# Side-chain substitutions in a minibinder against a YolD-like protein

The surface covered by the binder on the YolD-like protein from *Domibacillus* has three parts: a proline-rich N-terminal segment, a set of strands bearing charged and aromatic side chains, and a loop that presents a phenylalanine. The binder is a helical miniprotein of 82 residues.

Target sequence: MPKPPMNDTISIYDPITGGPEYVEQPLVDDYGRPKVREPRKSKARVQPEVKMITTSDGETFESHLAIDVPPETFVQRGQEIKWTDRFGQEVKGRIGEIDETLNFSGTKVYFRTVYTGKAPPR

Starting binder sequence: SRRFTPAQRRIARELRRALLEGGARDPWLGNNFRDFMKRDRRLMLLVRRAMSRREQARFGDAIDEGDFDRAARIVDEAEAAA

All structures and effects described here are computed predictions, and none is confirmed by experiment. Each step substitutes residues of the binder and is compared with the reference, the best design up to that point.

## 1. Trp28Ile/Phe59Val/Gly60Tyr

Binder Trp28, in a loop, lies against target Pro2, Lys3, Pro4, Pro5 and Phe111, and its backbone hydrogen-bonds to target Arg45. In binder helix 3, Phe59 rests on target Phe104, which Gly60 only grazes.

The predicted annotation for Trp28Ile/Phe59Val/Gly60Tyr is strongly affinity-reducing. No reliable binding arrangement emerges, and the starting design remains the reference. Losing both aromatic rings is a plausible cause, although their effects cannot be separated from that of the added tyrosine.

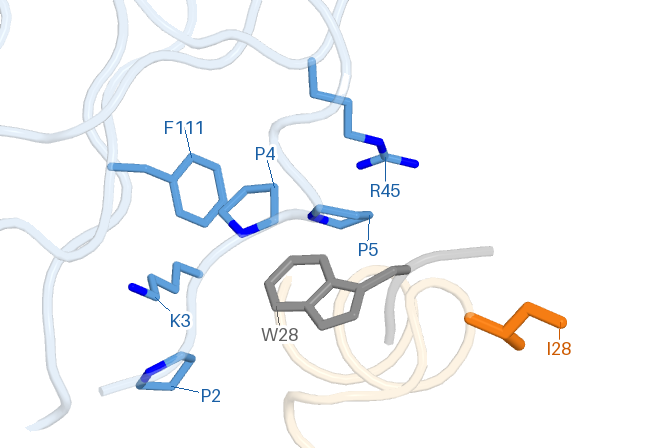
Trp28Ile overlaid on the earlier pose, with the old side chain in gray, the new one in orange, and target Pro2 to Pro5, Arg45 and Phe111 in blue. Here and below, any dashes link polar atoms that lie close in one sampled model; the text goes by what most predictions agree on, which may be fewer bonds.

## 2. Gly66Phe

Gly66, in a binder loop, makes only marginal contact with target Pro2.

What happens to predicted binding with Gly66Phe is that it goes up, and the variant becomes the reference. The new ring lies against target Pro2, probably covering nonpolar surface that glycine leaves exposed.

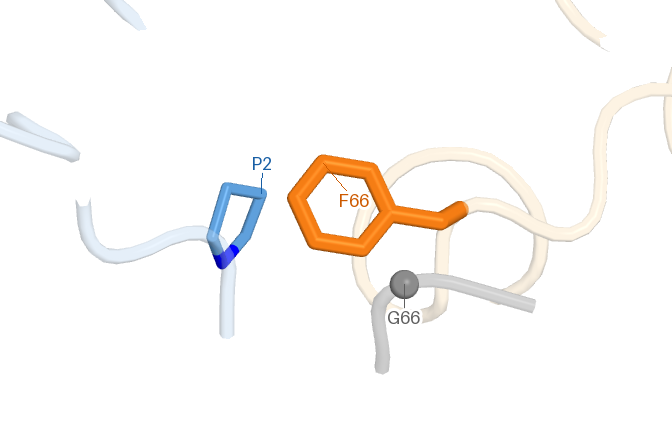
Gly66Phe beside target Pro2.

## 3. Gly22Asn/Asn31Gly/Phe66Val

Gly22, in binder helix 1, has no persistent target contact. In the binder's loops, Asn31 hydrogen-bonds to target Gln47 and Phe66 covers target Pro2.

If we introduce Gly22Asn/Asn31Gly/Phe66Val, we see tighter predicted binding, and all three substitutions are carried forward. Asn22 remains unengaged, Gly31 only brushes target Gln47, and Val66 keeps the proline contact. Binder Arg34 now meets target Thr113 and is no longer close to the like charge of target Lys51. Glycine may let the nearby arginine settle more favorably, but no single substitution can be credited.

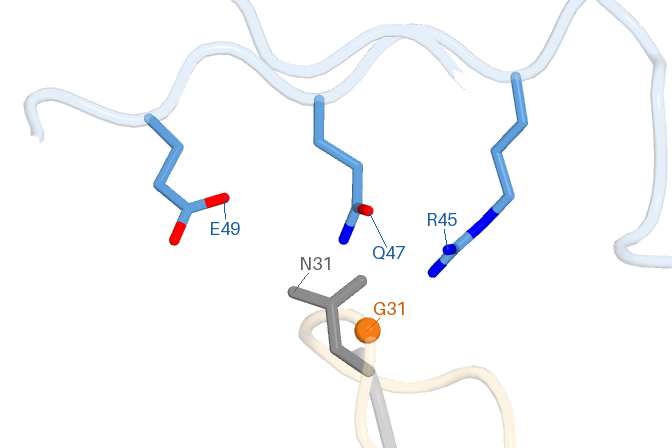
Asn31Gly with target Arg45, Gln47 and Glu49.

## 4. Phe33Met

Phe33, in binder helix 2, sits among target Pro2, Thr101, Tyr110 and Phe111.

The complex with the binder bearing Phe33Met is predicted to be far looser than with the reference, which is retained. The variant cannot be placed with confidence. A flexible methionine presumably fills this partly aromatic site less well than a flat, rigid ring.

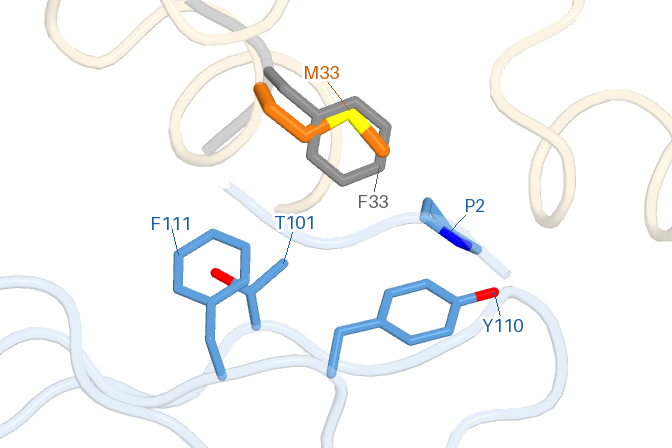
Phe33Met among target Pro2, Thr101, Tyr110 and Phe111.

## 5. Arg41Gln/Phe59Ser

Arg41, in binder helix 2, hydrogen-bonds to the backbone of target Asn103, while binder Phe59 contacts the adjacent target Phe104.

Arg41Gln/Phe59Ser is annotated as strongly affinity-reducing in the prediction, so the reference stands. No dependable complex is obtained. Both substitutions shorten side chains facing the same target loop and may weaken the hold on it, in unknown proportions.

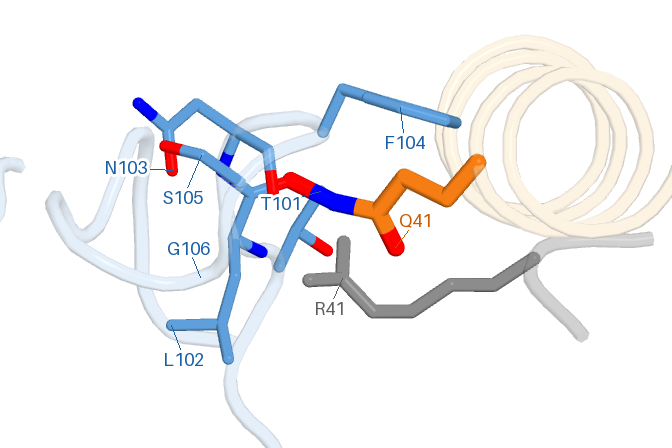
Arg41Gln beside target residues Thr101 to Gly106.

## 6. Arg34Phe/Lys38Tyr

In binder helix 2, Arg34 forms salt bridges with target Glu49 and Asp68 and lies against target Phe111 and Thr113. Binder Lys38, one turn along, pairs with target Asp99.

With Arg34Phe/Lys38Tyr, modelled binding goes down sharply, and the reference is kept. The binder's position becomes uncertain. The likely reason is that neutral aromatic side chains cannot complement these acidic residues, though neither substitution is isolated.

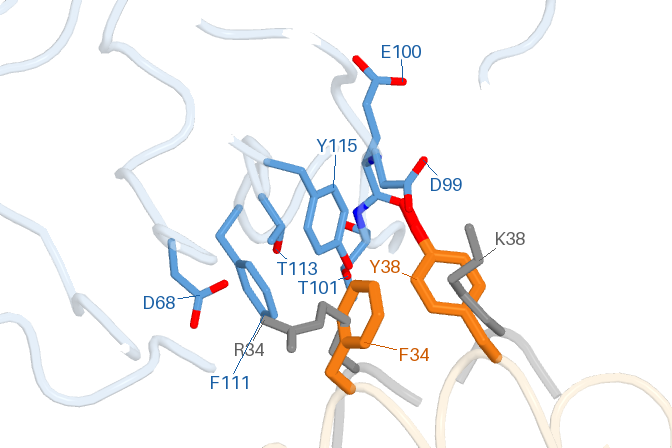
Arg34Phe/Lys38Tyr with target residues including Asp68, Asp99, Phe111, Thr113 and Tyr115.

## 7. Arg41Ile

Binder Arg41, which hydrogen-bonds to the backbone of target Asn103, is now replaced alone.

If we introduce Arg41Ile, we expect much looser binding, and the reference is unchanged. Ile41 makes no lasting contact with the target. Its side chain cannot donate a hydrogen bond, and in this design nothing appears to compensate for that loss.

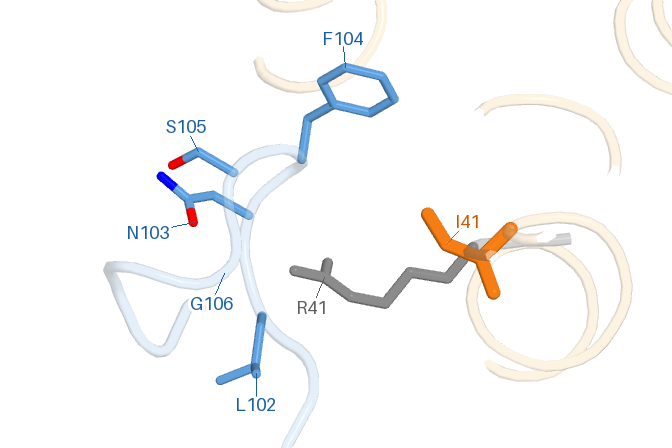
Arg41Ile beside target residues Leu102 to Gly106.

## 8. Asp40Asn/Arg48Phe

Both positions lie in binder helix 2. Asp40 has no regular partner on the target, whereas Arg48 leans on target Phe104.

The modelled complex bearing Asp40Asn/Arg48Phe is likely tighter than that of the reference, and both substitutions are adopted. Asn40 stays unengaged, and Phe48 maintains contact with target Phe104. Binder Met37 gains contact with target Asn103 and Phe104. However, binder Arg41 loses its bond to target Asn103, binder Asp64 no longer rests against target Tyr110, and binder Arg34 again approaches target Lys51. Better nonpolar packing around the loop may outweigh these costs, but removing the charge at position 40 could equally contribute.

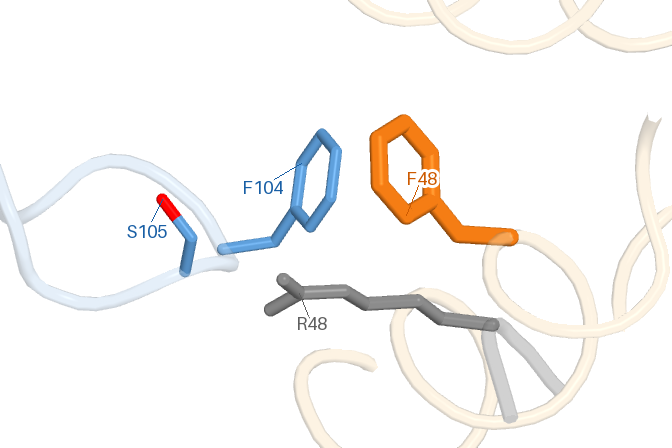
Arg48Phe with target Phe104 and Ser105.

## 9. Arg41Ile

In the present reference, binder Arg41 lies against target Phe104 and hydrogen-bonds to its backbone.

The predicted annotation for Arg41Ile is now affinity-neutral, and arginine is retained. Ile41 loses the hydrogen bond but stays against target Phe104. This nonpolar contact, absent in step 7, may explain why the same substitution fares so differently in the two backgrounds.

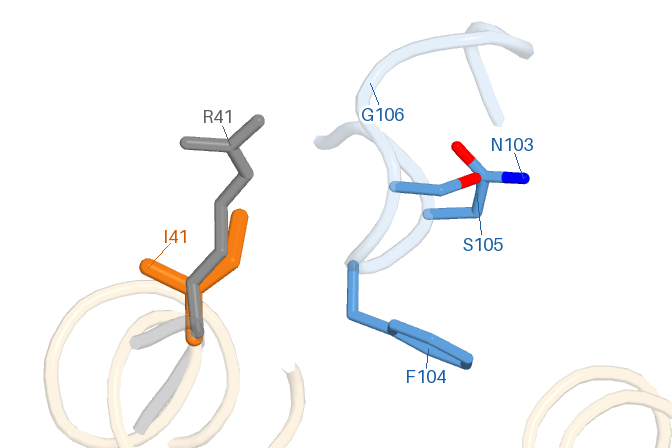
Arg41Ile beside target Asn103, Phe104, Ser105 and Gly106.

## 10. Leu29Glu/Ala81Arg

Binder loop residue Leu29 only skims target Arg45, and Ala81, in binder helix 4, makes no sustained target contact.

What happens to computed binding with Leu29Glu/Ala81Arg is that it stays about level, and neither substitution is kept. Despite its complementary charge, Glu29 remains in only glancing contact with target Arg45, while binder Arg81 finds no partner. Both positions seem peripheral.

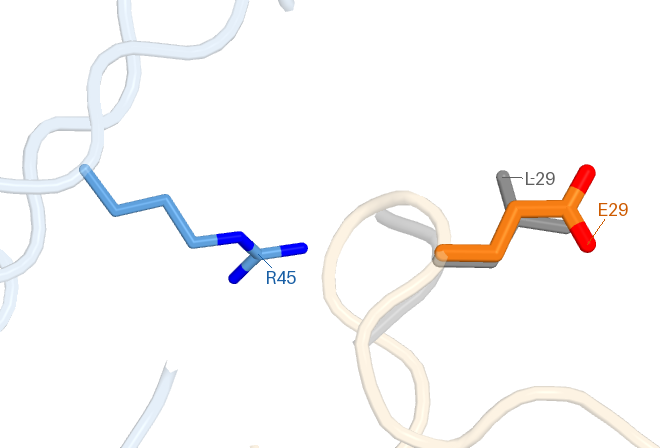
Leu29Glu beside target Arg45.

## 11. Phe48Arg/Val75Ile

Binder Phe48 rests on target Phe104 and here reverts to its original residue. Val75, in binder helix 4, does not consistently reach the target.

If we introduce Phe48Arg/Val75Ile, we see tighter modelled binding, and this variant becomes the reference. Arg48 still contacts target Phe104 and adds a hydrogen bond to the backbone of target Ser105, while Ile75 stays out of the interface. Binder Arg34 gains a hydrogen bond to target Gln47 and a salt bridge with target Asp68, although it also nears the like charge of target Arg45. Binder Met37 and Arg41 lose their packing against the target loop.

The added polar contacts may account for the gain, and Ile75 could act indirectly through the binder's fold. Because opposite exchanges at position 48 each accompany an improvement, always with a second substitution, neither residue is shown to be better there in itself.

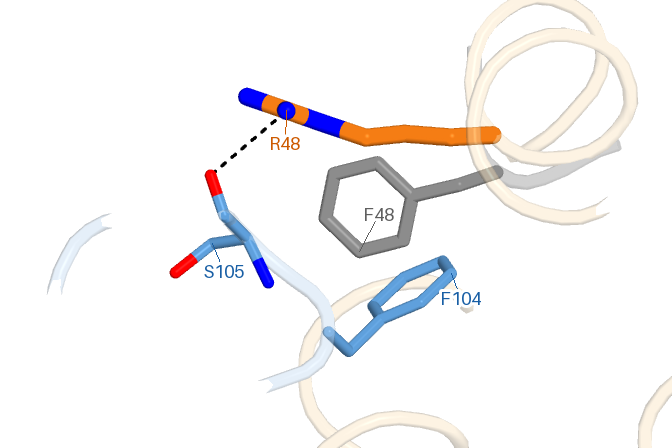
Phe48Arg with target Phe104 and Ser105, the earlier binder overlaid on the new pose.

## 12. Leu29Met

Binder Leu29 still lies at the fringe of the interface, just reaching target Arg45.

The complex bearing Leu29Met is predicted to be about as tight as that of the reference, which stays in place. Methionine makes the same marginal contact, suggesting that this side chain contributes little.

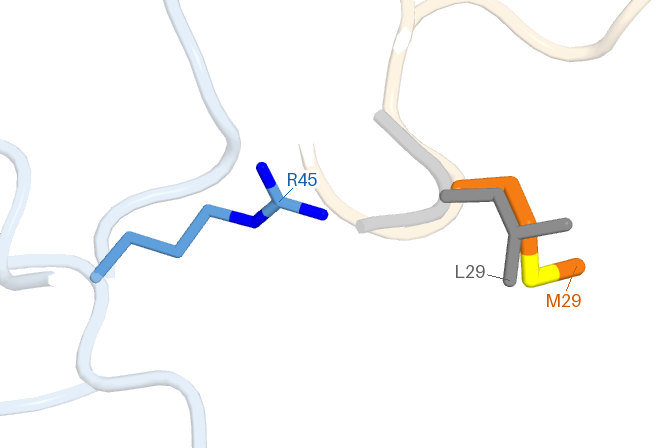
Leu29Met beside target Arg45.

## 13. Phe33Thr

Binder Phe33 continues to occupy the site formed by target Pro2, Thr101, Tyr110 and Phe111.

The computed annotation for Phe33Thr is strongly affinity-reducing, and phenylalanine is kept. The variant has no well-defined placement. Threonine is probably too small and polar to span the site, and its β-branching also suits a helix poorly.

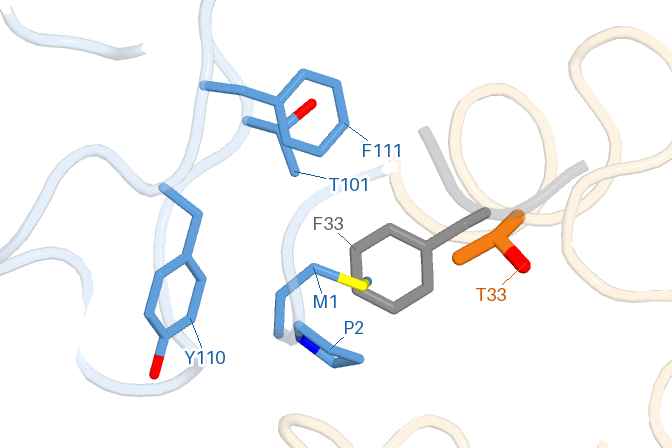
Phe33Thr among target Met1, Pro2, Thr101, Tyr110 and Phe111.

## 14. Leu29Ile/Phe59Pro

Binder Leu29 grazes target Arg45, and binder Phe59 meets target Phe104 from helix 3.

With Leu29Ile/Phe59Pro, predicted binding falls steeply, leaving the reference as it is. No trustworthy arrangement is found. Since position 29 tolerates other side chains, suspicion falls on the proline, which removes an aromatic contact and may distort the helix. The paired change does not prove this.

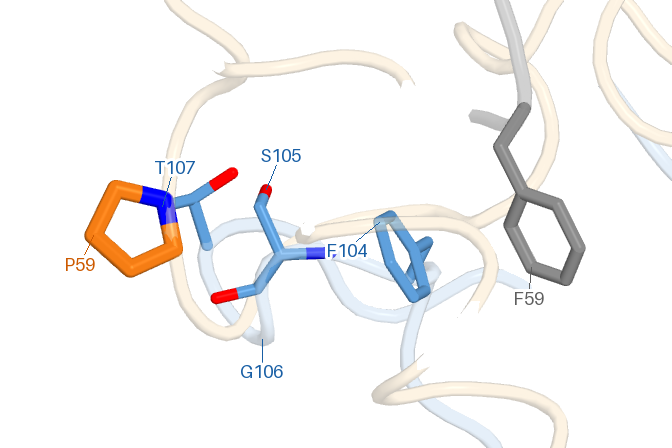
Phe59Pro overlaid on the earlier pose, with target Phe104, Ser105, Gly106 and Thr107.

## 15. Arg34Tyr/Phe59Tyr

Binder Arg34 forms salt bridges with target Glu49 and Asp68, hydrogen-bonds to target Gln47, and lies against target Phe111 and Thr113, close to target Arg45. Binder Phe59 contacts target Phe104.

If we introduce Arg34Tyr/Phe59Tyr, we expect far looser binding, so neither substitution is adopted. The bound geometry is unresolved. Loss of the arginine's polar network would agree with step 6, although the added hydroxyl at position 59 may also be unfavorable.

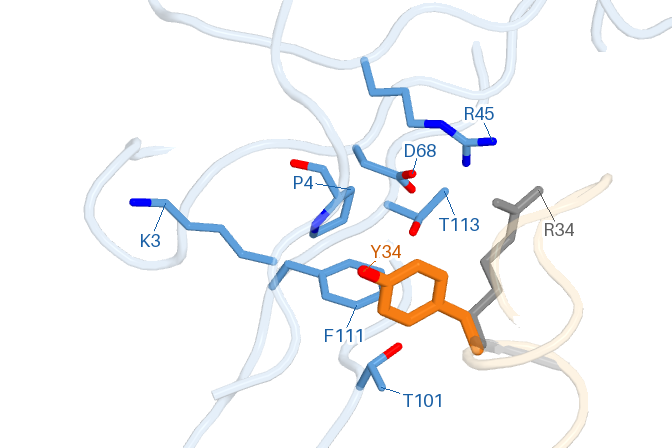
Arg34Tyr overlaid on the earlier pose, with target residues including Arg45, Asp68, Phe111 and Thr113.

## 16. Phe33Trp/Arg48Phe/Asp64Asn

Binder Phe33 contacts target Pro2, Thr101, Tyr110 and Phe111, and binder Arg48 engages target Phe104 and Ser105. Asp64, in binder helix 3, makes a backbone-to-backbone hydrogen bond with target Met1, and both touches and hydrogen-bonds to target Tyr110.

The complex bearing Phe33Trp/Arg48Phe/Asp64Asn is predicted to be much looser than that of the reference, which is retained. Its contacts cannot be assigned reliably. Phe48 is accommodated in step 8, so an oversized ring at position 33 or altered hydrogen bonding at position 64 seems the likelier cause.

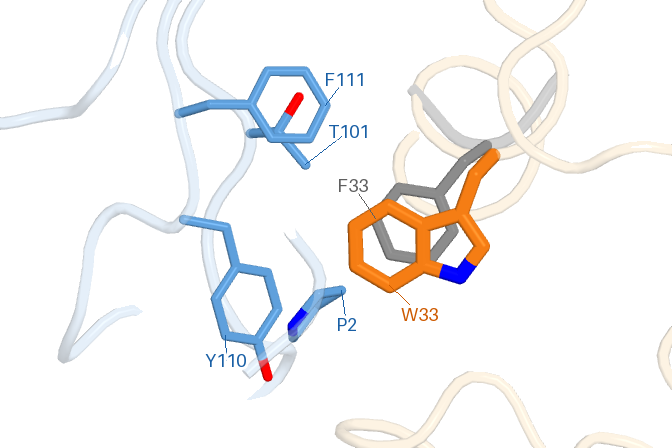
Phe33Trp among target Pro2, Thr101, Tyr110 and Phe111.

## The resulting design and the preferences of the target

The best design is that of step 11, with predicted binding far better than at the start. It carries Gly22Asn/Asn31Gly/Asp40Asn/Gly66Val/Val75Ile, and its interface is modelled with confidence.

Final binder sequence: SRRFTPAQRRIARELRRALLENGARDPWLGGNFRDFMKRNRRLMLLVRRAMSRREQARFGDAIDEVDFDRAARIIDEAEAAA

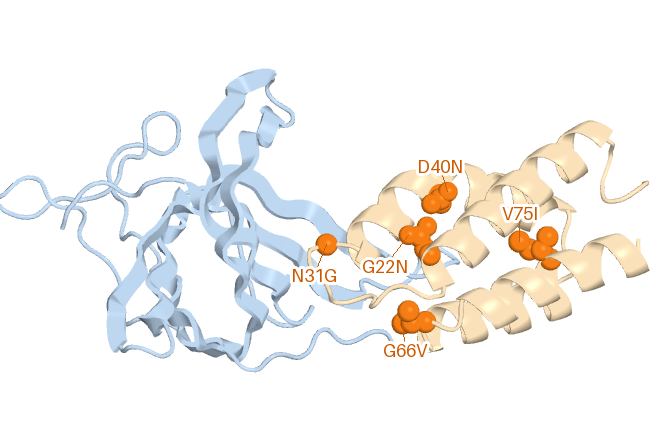
The final complex, with the target in pale blue, the binder in pale orange, and side chains that differ from the start as orange spheres.

The predictions favor nonpolar cover for the target's N-terminal prolines and neighboring aromatic residues. On the binder, the clearest preference is for Phe33, where methionine and threonine are each very costly alone. Trp28 spans the proline-rich segment, although its replacement is examined only in combination. At position 66, phenylalanine or valine reaches target Pro2, and binder Asp64 adds hydrogen bonds to target Met1 and Tyr110.

Across the strands, the predictions favor positive charge, with binder Arg34 facing target Glu49 and Asp68, and binder Lys38 facing target Asp99. Around target Phe104, they favor an enclosure of binder Met44, Gln56 and Phe59, with binder Arg41 and Arg48 hydrogen-bonding to the loop's backbone. Positions 41 and 48 accept nonpolar residues in some backgrounds, whereas position 29 appears largely indifferent.

The changes to avoid, on these predictions, are replacing binder Phe33, exchanging the basic residues at 34 and 38 for aromatics, leaving position 41 without a target contact, and giving up Trp28 or Phe59. For positions 28, 34, 38 and 59, this advice rests on combined substitutions and is correspondingly less certain.